# An antibody Fv against SdhE: a review of the interface

The Fv covered a mostly helical surface of the FAD assembly factor SdhE from Hyphomicrobiales, where a hydrophobic patch lay between a short loop and several charged side chains. All structures and binding effects described here came from computation rather than experiment.

Target: MTTLDADAVRRRKISFRAWHRGTREMDLIMGRFADAELASLDAAALDSFEALMEQPDPDLYKWVSGEAPVPPDVDAAFLARIRDFHANSGALRG

Starting design: VH: QVQLQQSGPELVKPGASVKISCKASGYTFDFSGISWVKQRPGEGPEWIGRIFTFNGITSSTGKFKDKATLTADKSSNTAYIHLSSLTSEDSAVYFCARSEFLGPLDYWGQGTTLTVSS VL: DIQMTQSPASLSASVGEAVTITCRLSENVSTYLAWYQQKQGKSPQLLVYRASNLAEGVPSRFSGSGSGTQFSLKINSLQPEDFGTYYCQHNYYVPFTFGGGTKLEIK

Predicted starting complex, target first:
């Protein structure tokens, strides 16, 4: 398996995880972001995305929606990319 | 056209309760929030809270926790604020406003004047 | 709660002038700050979201800038319809507090 093949496998796994969160709203939040942005993420951003997806969905929801502040051990800059995607594009509207 | 139509003005006595409605049209109600904002005469707006209509999750400013209850009815595209134990401090205009899931208050209702008078 | 300080509280200016209103916050809100215009007796209207994006239908003489804890709204070449009260609001995390307002009056 080449480095390019390994990268493609990694991104497909991230895309699958993003769309299979277990609630409609979390699937749409994570999955639509992945569909739009995943191809353009560099290796550090992929690390951050994977780490975020290890967090419990109730916590992720609260951070993305602004129900709670982002804790210091969570990559707030990467989380903001997800928030910005949904706040700018109206992707959830249609 | 996005529109938020609020119920009419209310004149009530201290100690009573009131329920103000906000009927939404012109957009997909499911993935938005409805915020409620209080504004007394001559003062700036004060954010009361938000309800997400797709899951019913609410958040509010701490001072309104025991004063205001937010609900929504998806079948009628209507959000509600229930204000209890009313005092003269509750006399104000109450606005509903749409927040896109993660966005600002981009569309506002016309406001509902609440007067609490003995 | 994030504290919001708008300045100035009031401002007089003539048609054709440029003005700048500022909003300072007690915490970093990244770019999650909006500006609203309110005419007397009316609902607020969104002007700027995410610090610098103009809302639909807002004239290009309005511009927003800033990030973190300090933000500005600039109005170039004031028009008669621009007089009213302006509010900033953050939407970083609840509660989504408003600034105290800036009343812009005709000189």
């Amino acid at each position: 398996m080449t480095t390019l093949d390994a990268d493609a496998v990694r991104r497909r796994k991230i895309s699958f995880r993003a769309w299979h969160r277990g609630t409609r709203e979390m699937d749409l939040i994570m999955g639509r972001f992945a569909d739009a942005e995943l191809a353009s993420l560099d290796a550090a951003a992929l690390d951050s995305f994977e780490a975020l997806m290890e967090q419990p969905d109730p916590d992720l929801y609260k951070w993305v929606s602004g129900e709670a502040p982002v804790p210091p051990d969570v990559d707030a800059a990467f989380l903001a990319r997800i928030r910005d995607f949904h706040a700018n594009s109206g992707a959830l509207r249609g | 056209q996005v529109q938020l139509q609020q119920s009419g003005p209310e004149l009530v006595k201290p100690g009573a309760s009131v329920k103000i409605s906000c009927k939404a049209s012109g957009y997909t109600f499911d993935f938005s929030g409805i915020s409620w904002v209080k504004q007394r005469p001559g003062e700036g707006p004060e954010w009361i809270g938000r309800i997400f209509t797709f899951n019913g999750i609410t958040s509010s400013t701490g001072k309104f926790k025991d004063k205001a209850t937010l609900t929504a009815d998806k079948s009628s595209n209507t959000a509600y604020i229930h204000l209890s134990s009313l005092t003269s401090e509750d006399s104000a205009v109450y606005f509903c406003a749409r927040s896109e899931f993660l966005g600002p208050l981009d569309y506002w209702g016309q406001g509902t004047t609440l007067t609490v008078s003995s | 709660d994030i504290q919001m300080t708008q300045s100035p509280a009031s401002l007089s200016a003539s048609v054709g002038e440029a003005v700048t209103i500022t909003c300072r916050l007690s915490e970093n809100v990244s770019t999650y700050l909006a500006w609203y215009q309110q005419k007397q007796g009316k609902s607020p209207q969104l002007l700027v979201y995410r610090a610098s994006n103009l809302a639909e239908g807002v004239p290009s003489r309005f511009s927003g800038s800033g990030s973190g804890t300090q933000f500005s709204l600039k109005i170039n070449s004031l028009q008669p319809e621009d007089f009213g009260t302006y509010y900033c609001q953050h939407n970083y995390y609840v509660p989504f507090t408003f600034g105290g307002g800036t009343k812009l009056e005709i000189k």

Binder residues carry H: or L: for the heavy or light chain, and target residues have no prefix. Numbering is sequential along each chain.

Initially, H:Phe31, H:Phe52 and H:Phe101 covered the patch around Leu28, Ile29, Tyr61 and Val64. H:Arg50, H:Ser59 and L:Val94 held the Gly66–Glu67 loop, while L:Tyr32 and L:Arg50 met the helix bearing Arg83 and Asp84. Each candidate was made from, and compared with, the working design, meaning the best so far.

## The hydrophobic patch and its neighbouring loop

The first candidate, H:p.Phe101Asn with L:p.Tyr92Leu, ranked far worse. H:Phe101 in CDR-H3 had rested against Ile29, Tyr61, Val64 and Ser65, and the L:Tyr92 backbone had hydrogen-bonded to Arg83. No reliable complex emerged. A small polar amide probably suited the patch poorly, although the mutations were not separated.

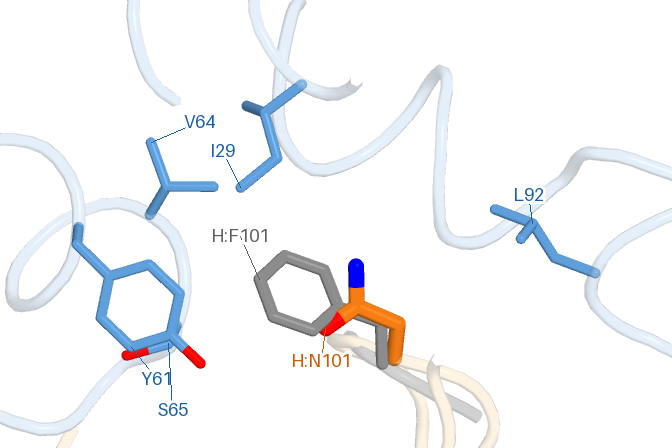
H:p.Phe101Asn beside Ile29, Tyr61 and Val64, with the old side chain gray, the new one orange and target residues blue. Only one of the repeated predictions is pictured each time, with dashes for its possible hydrogen bonds; the discussion ignores those that don't recur across predictions.

Pairing L:p.Tyr92Phe with L:p.Tyr93Pro in CDR-L3 gave a predicted gain. L:Phe92 exchanged the backbone bond for packing against Ser65, Gly66 and Arg83, while L:Pro93 kept contact with Gly66 but not Pro69. New contacts elsewhere, including H:Phe52 with Glu67 and L:Tyr32 with Ala87, suggested a better overall fit. Both mutations were carried forward.

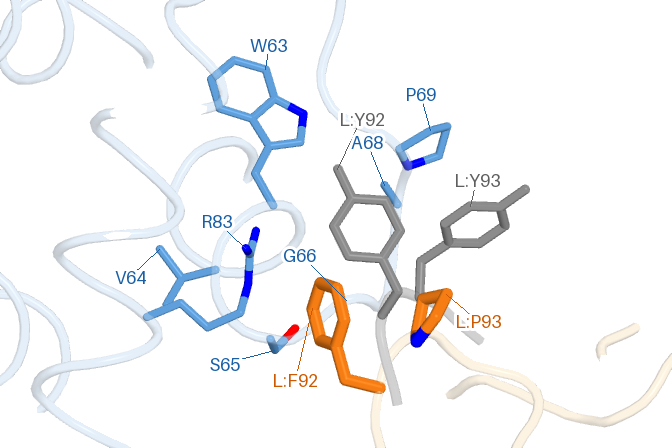
L:p.Tyr92Phe and L:p.Tyr93Pro near Ser65, Gly66, Pro69 and Arg83.

With H:p.Thr28Ala and H:p.Arg50Asn, the modelled interface deteriorated sharply. Neither H:Thr28 nor its replacement made steady contact, whereas H:Arg50 had formed a salt bridge with Glu67. The shorter, neutral asparagine lost it and the binder shifted, making that mutation the likelier cause.

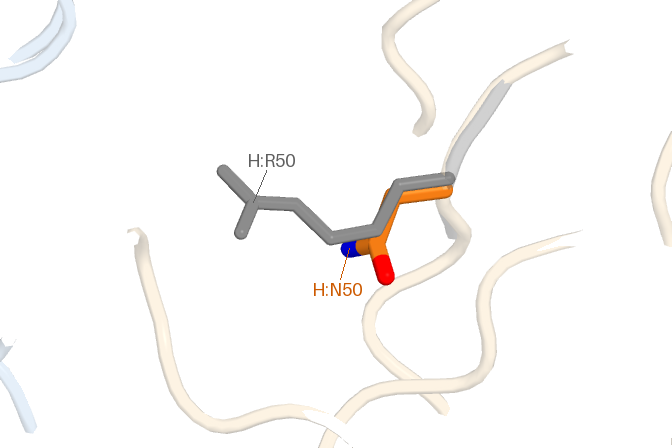
H:p.Arg50Asn, with the old binder laid onto the new pose and no target residue close enough to draw.

A large predicted loss followed H:p.Phe52Leu with H:p.Phe101Val. H:Leu52 retained Tyr61 but lost Ser65 and Glu67, and H:Val101 no longer reached Ile29, Tyr61 or Val64. Hydrophobicity alone apparently could not replace the reach of the rings.

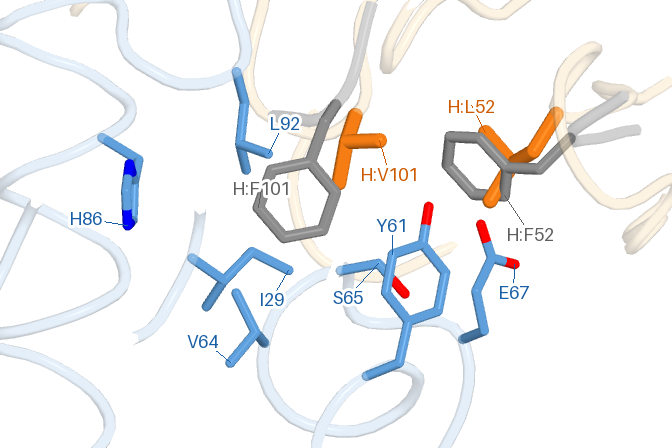
H:p.Phe52Leu and H:p.Phe101Val among Ile29, Tyr61, Val64 and Glu67.

The candidate carrying L:p.Pro93Arg and L:p.Val94Ser ranked better. L:Arg93 only grazed Gly66 and Arg83, and L:Ser94 preserved valine's backbone bond to Gly66 and contact with Glu67. L:Phe92 gave up its packing, but its backbone and that of L:Asn91 now bonded to Arg83. The benefit may therefore have come from loop conformation. Both mutations entered the working design.

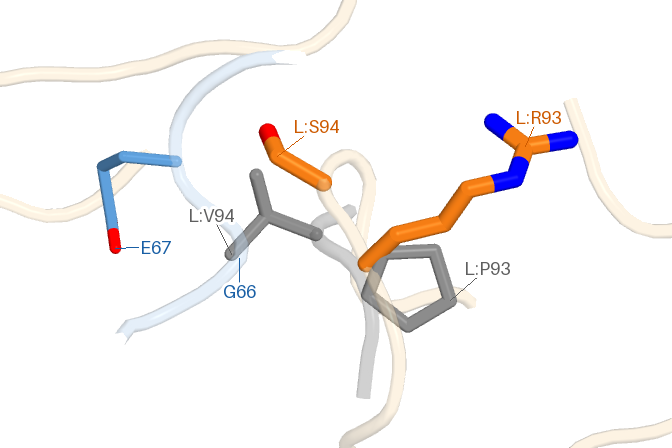
L:p.Pro93Arg and L:p.Val94Ser beside Gly66 and Glu67.

## Around Gly66 and Glu67

Combining H:p.Ser59Lys with L:p.Ser94Tyr was expected to reduce affinity greatly. Both serines had sat against Glu67, with H:Ser59 hydrogen-bonding to it, and the candidate could not be placed with confidence. Lysine offered a complementary charge, but the larger side chains may have crowded the loop.

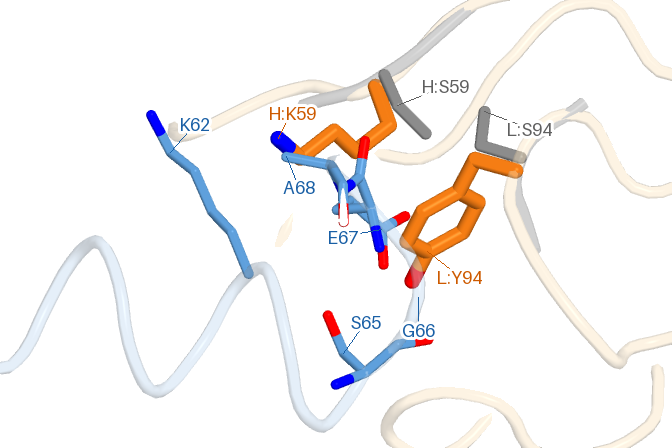
H:p.Ser59Lys and L:p.Ser94Tyr laid onto the earlier pose, near Lys62, Gly66 and Glu67.

On its own, L:p.Ser94Arg ranked far worse. It kept the Gly66 bond and added one to the Glu67 backbone, yet neither it nor H:Ser59 still packed against Glu67, and H:Phe52 lost Ser65. Small size seemed more useful here than positive charge.

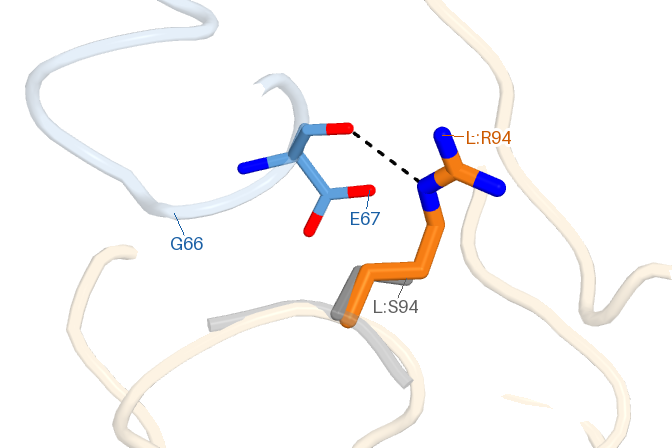
L:p.Ser94Arg next to Gly66 and Glu67.

H:p.Ser59Ala produced a large predicted loss. Alanine still touched Glu67 but lacked the hydroxyl that had bonded to it. With no other contact changing, this pointed to the hydrogen bond as serine's main contribution.

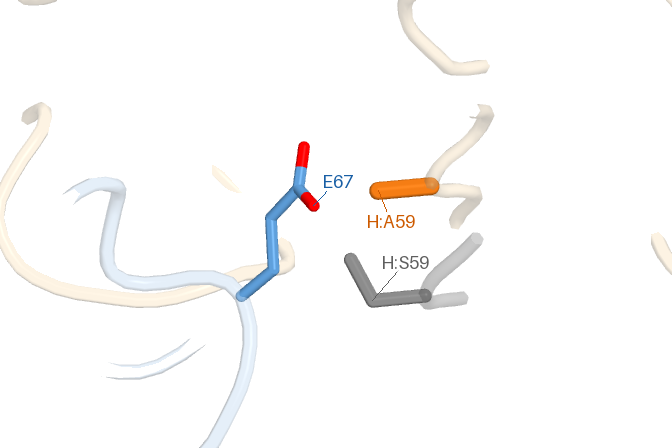
H:p.Ser59Ala facing Glu67.

The modelled interface deteriorated with L:p.Phe96Tyr. Phenylalanine had only brushed the target, whereas tyrosine hydrogen-bonded to Glu67 and the backbones of Ser65 and Gly66. However, H:Arg50 lost its bond to Ser65, and L:Ser94 its packing against Glu67. The added hydroxyl may have competed for partners that were already well served.

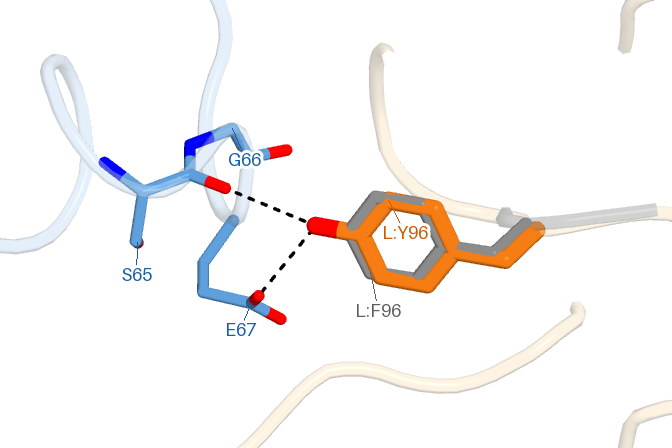
L:p.Phe96Tyr alongside Ser65, Gly66 and Glu67.

A candidate with H:p.Asp30Gly and H:p.Arg50Met was predicted to bind far worse and yielded no dependable pose. H:Asp30 had made only marginal contact with Arg24, while H:Arg50 had engaged both Glu67 and the Ser65 backbone. Methionine could supply neither polar interaction, again implicating the arginine without isolating it.

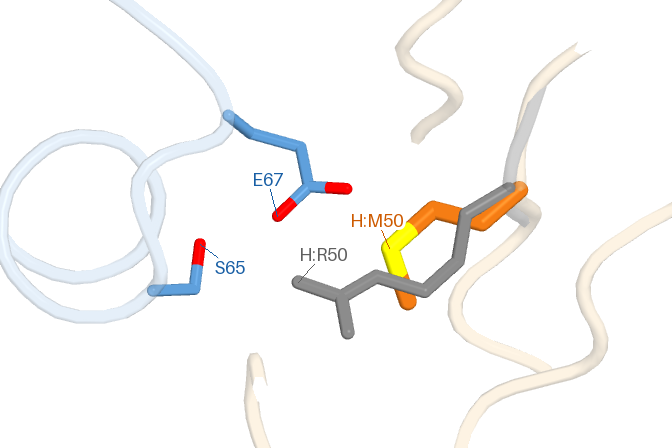
H:p.Arg50Met laid onto the earlier pose, beside Ser65 and Glu67.

## The Glu25 edge, the aromatic core and the Asp84 helix

H:p.Phe54Lys in CDR-H2 was expected to enhance affinity. Phenylalanine had lain against Glu25 and Tyr61; lysine gave up Tyr61 but kept the Glu25 packing and added a salt bridge to it. A flexible chain with a positive tip evidently suited this acidic edge, and the mutation was retained.

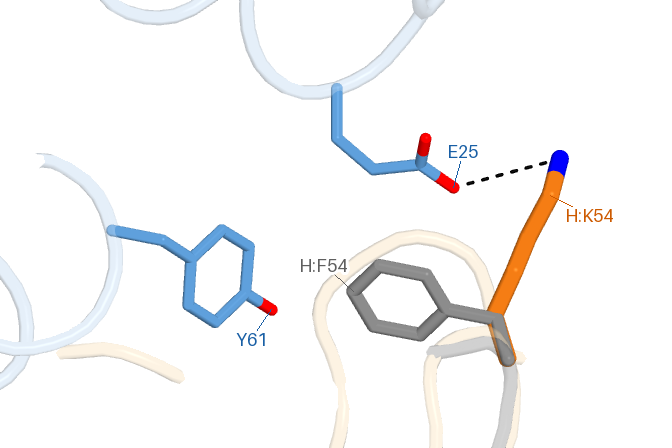
H:p.Phe54Lys with Glu25 and Tyr61.

Together, L:p.Tyr32Trp and L:p.Phe96Val ranked far worse. L:Tyr32 in CDR-L1 had leaned on Arg83 and Ala87 and hydrogen-bonded to Asp84, while L:Phe96 had scarcely met the target. No convincing complex remained to inspect. Losing the hydroxyl, or structural support from L:Phe96, could have contributed.

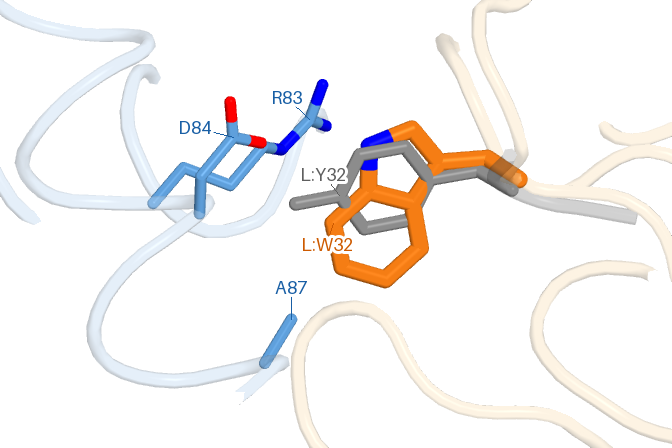
L:p.Tyr32Trp laid onto the earlier pose, near Arg83, Asp84 and Ala87.

H:p.Phe52Trp with H:p.Phe101His brought a large predicted loss. Tryptophan kept the old contacts and added a hydrogen bond to Glu67, but histidine retained only Leu92. The salt bridges from H:Asp30 to Arg24 and H:Lys54 to Glu25 also disappeared. The smaller, more polar histidine probably left the hydrophobic patch poorly covered.

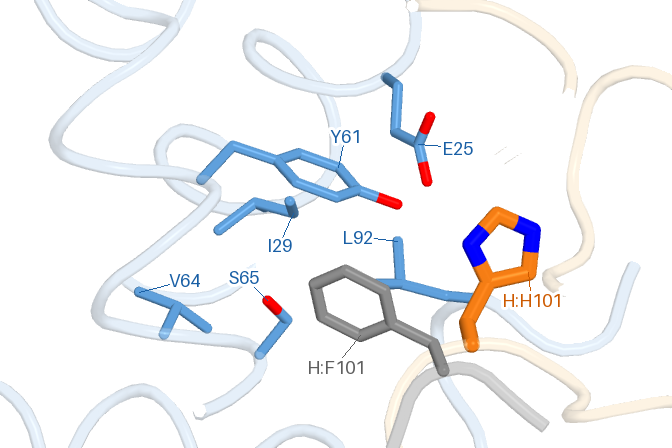
H:p.Phe101His amid Ile29, Tyr61, Val64 and Leu92.

The reversion H:p.Lys54Phe, combined with L:p.Tyr32Trp, ranked worse. Both positions kept their packing, but the Glu25 salt bridge and Asp84 hydrogen bond were gone, and either loss could have mattered. Because L:Trp32 allowed a defined complex here, L:p.Phe96Val probably contributed to the larger loss seen earlier.

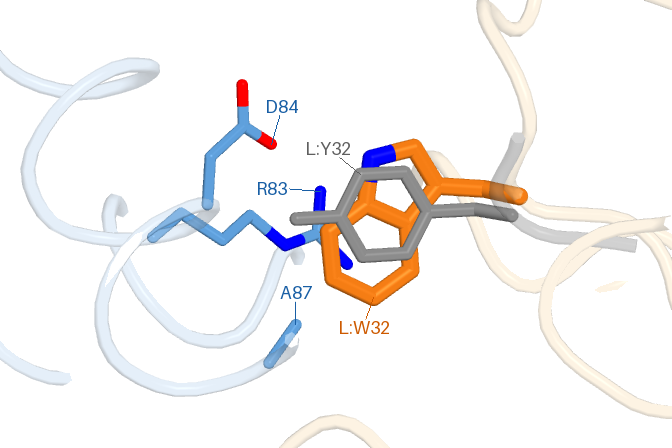
L:p.Tyr32Trp against Arg83, Asp84 and Ala87.

With H:p.Phe101Gln and L:p.Ser94Ala, the Fv was predicted to bind far worse, and its placement became uncertain. Alanine could in principle have kept the backbone bond to Gly66. Suspicion therefore fell mainly on putting a polar amide where the ring had covered Ile29, Tyr61 and Val64.

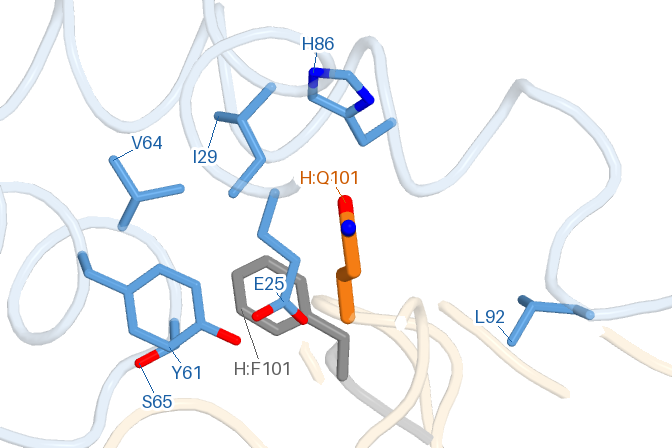
H:p.Phe101Gln near Ile29, Tyr61, Val64 and Leu92.

The pairing of L:p.Tyr32Ser and L:p.Ser94Ile ranked far worse, with no trustworthy binding arrangement. Serine was probably too short to replace tyrosine against Arg83, Asp84 and Ala87, and isoleucine may have crowded Glu67. Their separate effects remained unknown.

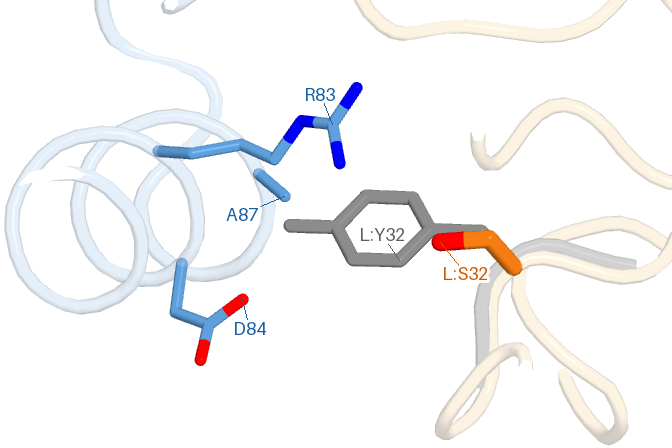
L:p.Tyr32Ser laid onto the earlier pose, opposite Arg83, Asp84 and Ala87.

L:p.Arg50Leu plus L:p.Phe96Asn was expected to reduce affinity sharply. L:Arg50 in CDR-L2 had touched Ala87 and hydrogen-bonded to Asn88, a bond that leucine's side chain could not make. The model settled on no credible complex, so this could not be distinguished from the effect of removing the ring near Gly66.

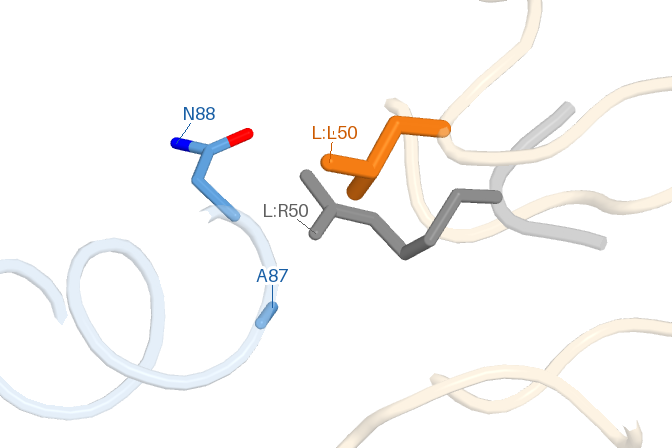
L:p.Arg50Leu beside Ala87 and Asn88.

Under H:p.Phe31Gln and H:p.Phe52Leu, the modelled interface deteriorated greatly. H:Phe31 in CDR-H1 had spanned Glu25, Leu28, Ile29, Tyr61 and Leu92, whereas glutamine merely skimmed Arg93. H:Leu52 lost Ser65, and the H:Asp30 salt bridge to Arg24 broke. Reduced aromatic coverage was again the likely explanation.

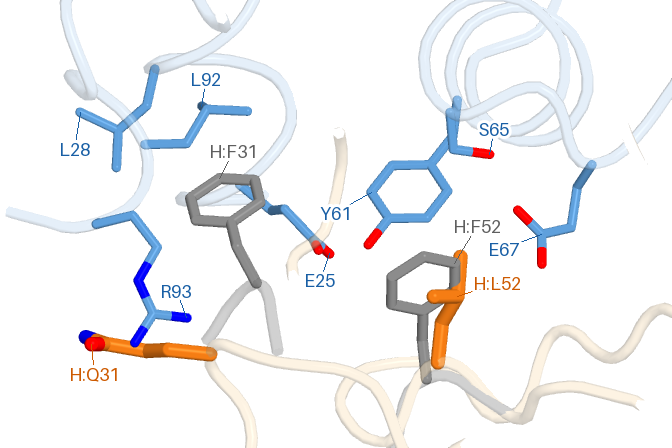
H:p.Phe31Gln and H:p.Phe52Leu with Leu28, Tyr61, Ser65 and Arg93.

## The interface as a whole

The best design carried H:p.Phe54Lys, L:p.Tyr92Phe, L:p.Tyr93Arg and L:p.Val94Ser, and it ranked far better than the starting design.

Final design: VH: QVQLQQSGPELVKPGASVKISCKASGYTFDFSGISWVKQRPGEGPEWIGRIFTKNGITSSTGKFKDKATLTADKSSNTAYIHLSSLTSEDSAVYFCARSEFLGPLDYWGQGTTLTVSS VL: DIQMTQSPASLSASVGEAVTITCRLSENVSTYLAWYQQKQGKSPQLLVYRASNLAEGVPSRFSGSGSGTQFSLKINSLQPEDFGTYYCQHNFRSPFTFGGGTKLEIK

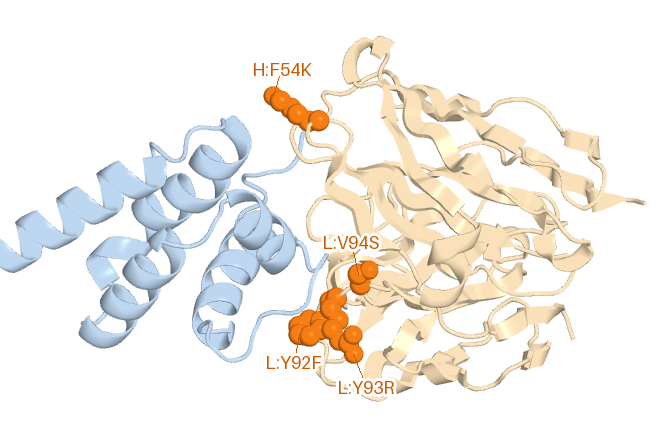
The final complex, with the target pale blue, the binder pale orange and side chains that differ from the start as orange spheres.

The predictions favoured phenylalanines at H:31, H:52 and H:101 over the patch around Tyr61. Every candidate with a smaller or more polar residue there ranked far worse, although each carried two mutations.

Around that core, they favoured matched polar partners: H:Arg50 and H:Ser59 for Glu67, H:Lys54 for Glu25, L:Tyr32 for Asp84 and L:Arg50 for Asn88. Of these, only H:Ser59 and H:Lys54 were supported by single mutations.

In CDR-L3, the preferred arrangement offered backbone hydrogen bonds to Gly66 and Arg83, with a small serine at L:94 and phenylalanine at L:96. The predictions argued against shrinking the core rings, placing bulky residues at L:94, and adding hydrogen bonds around Glu67 at the expense of existing contacts.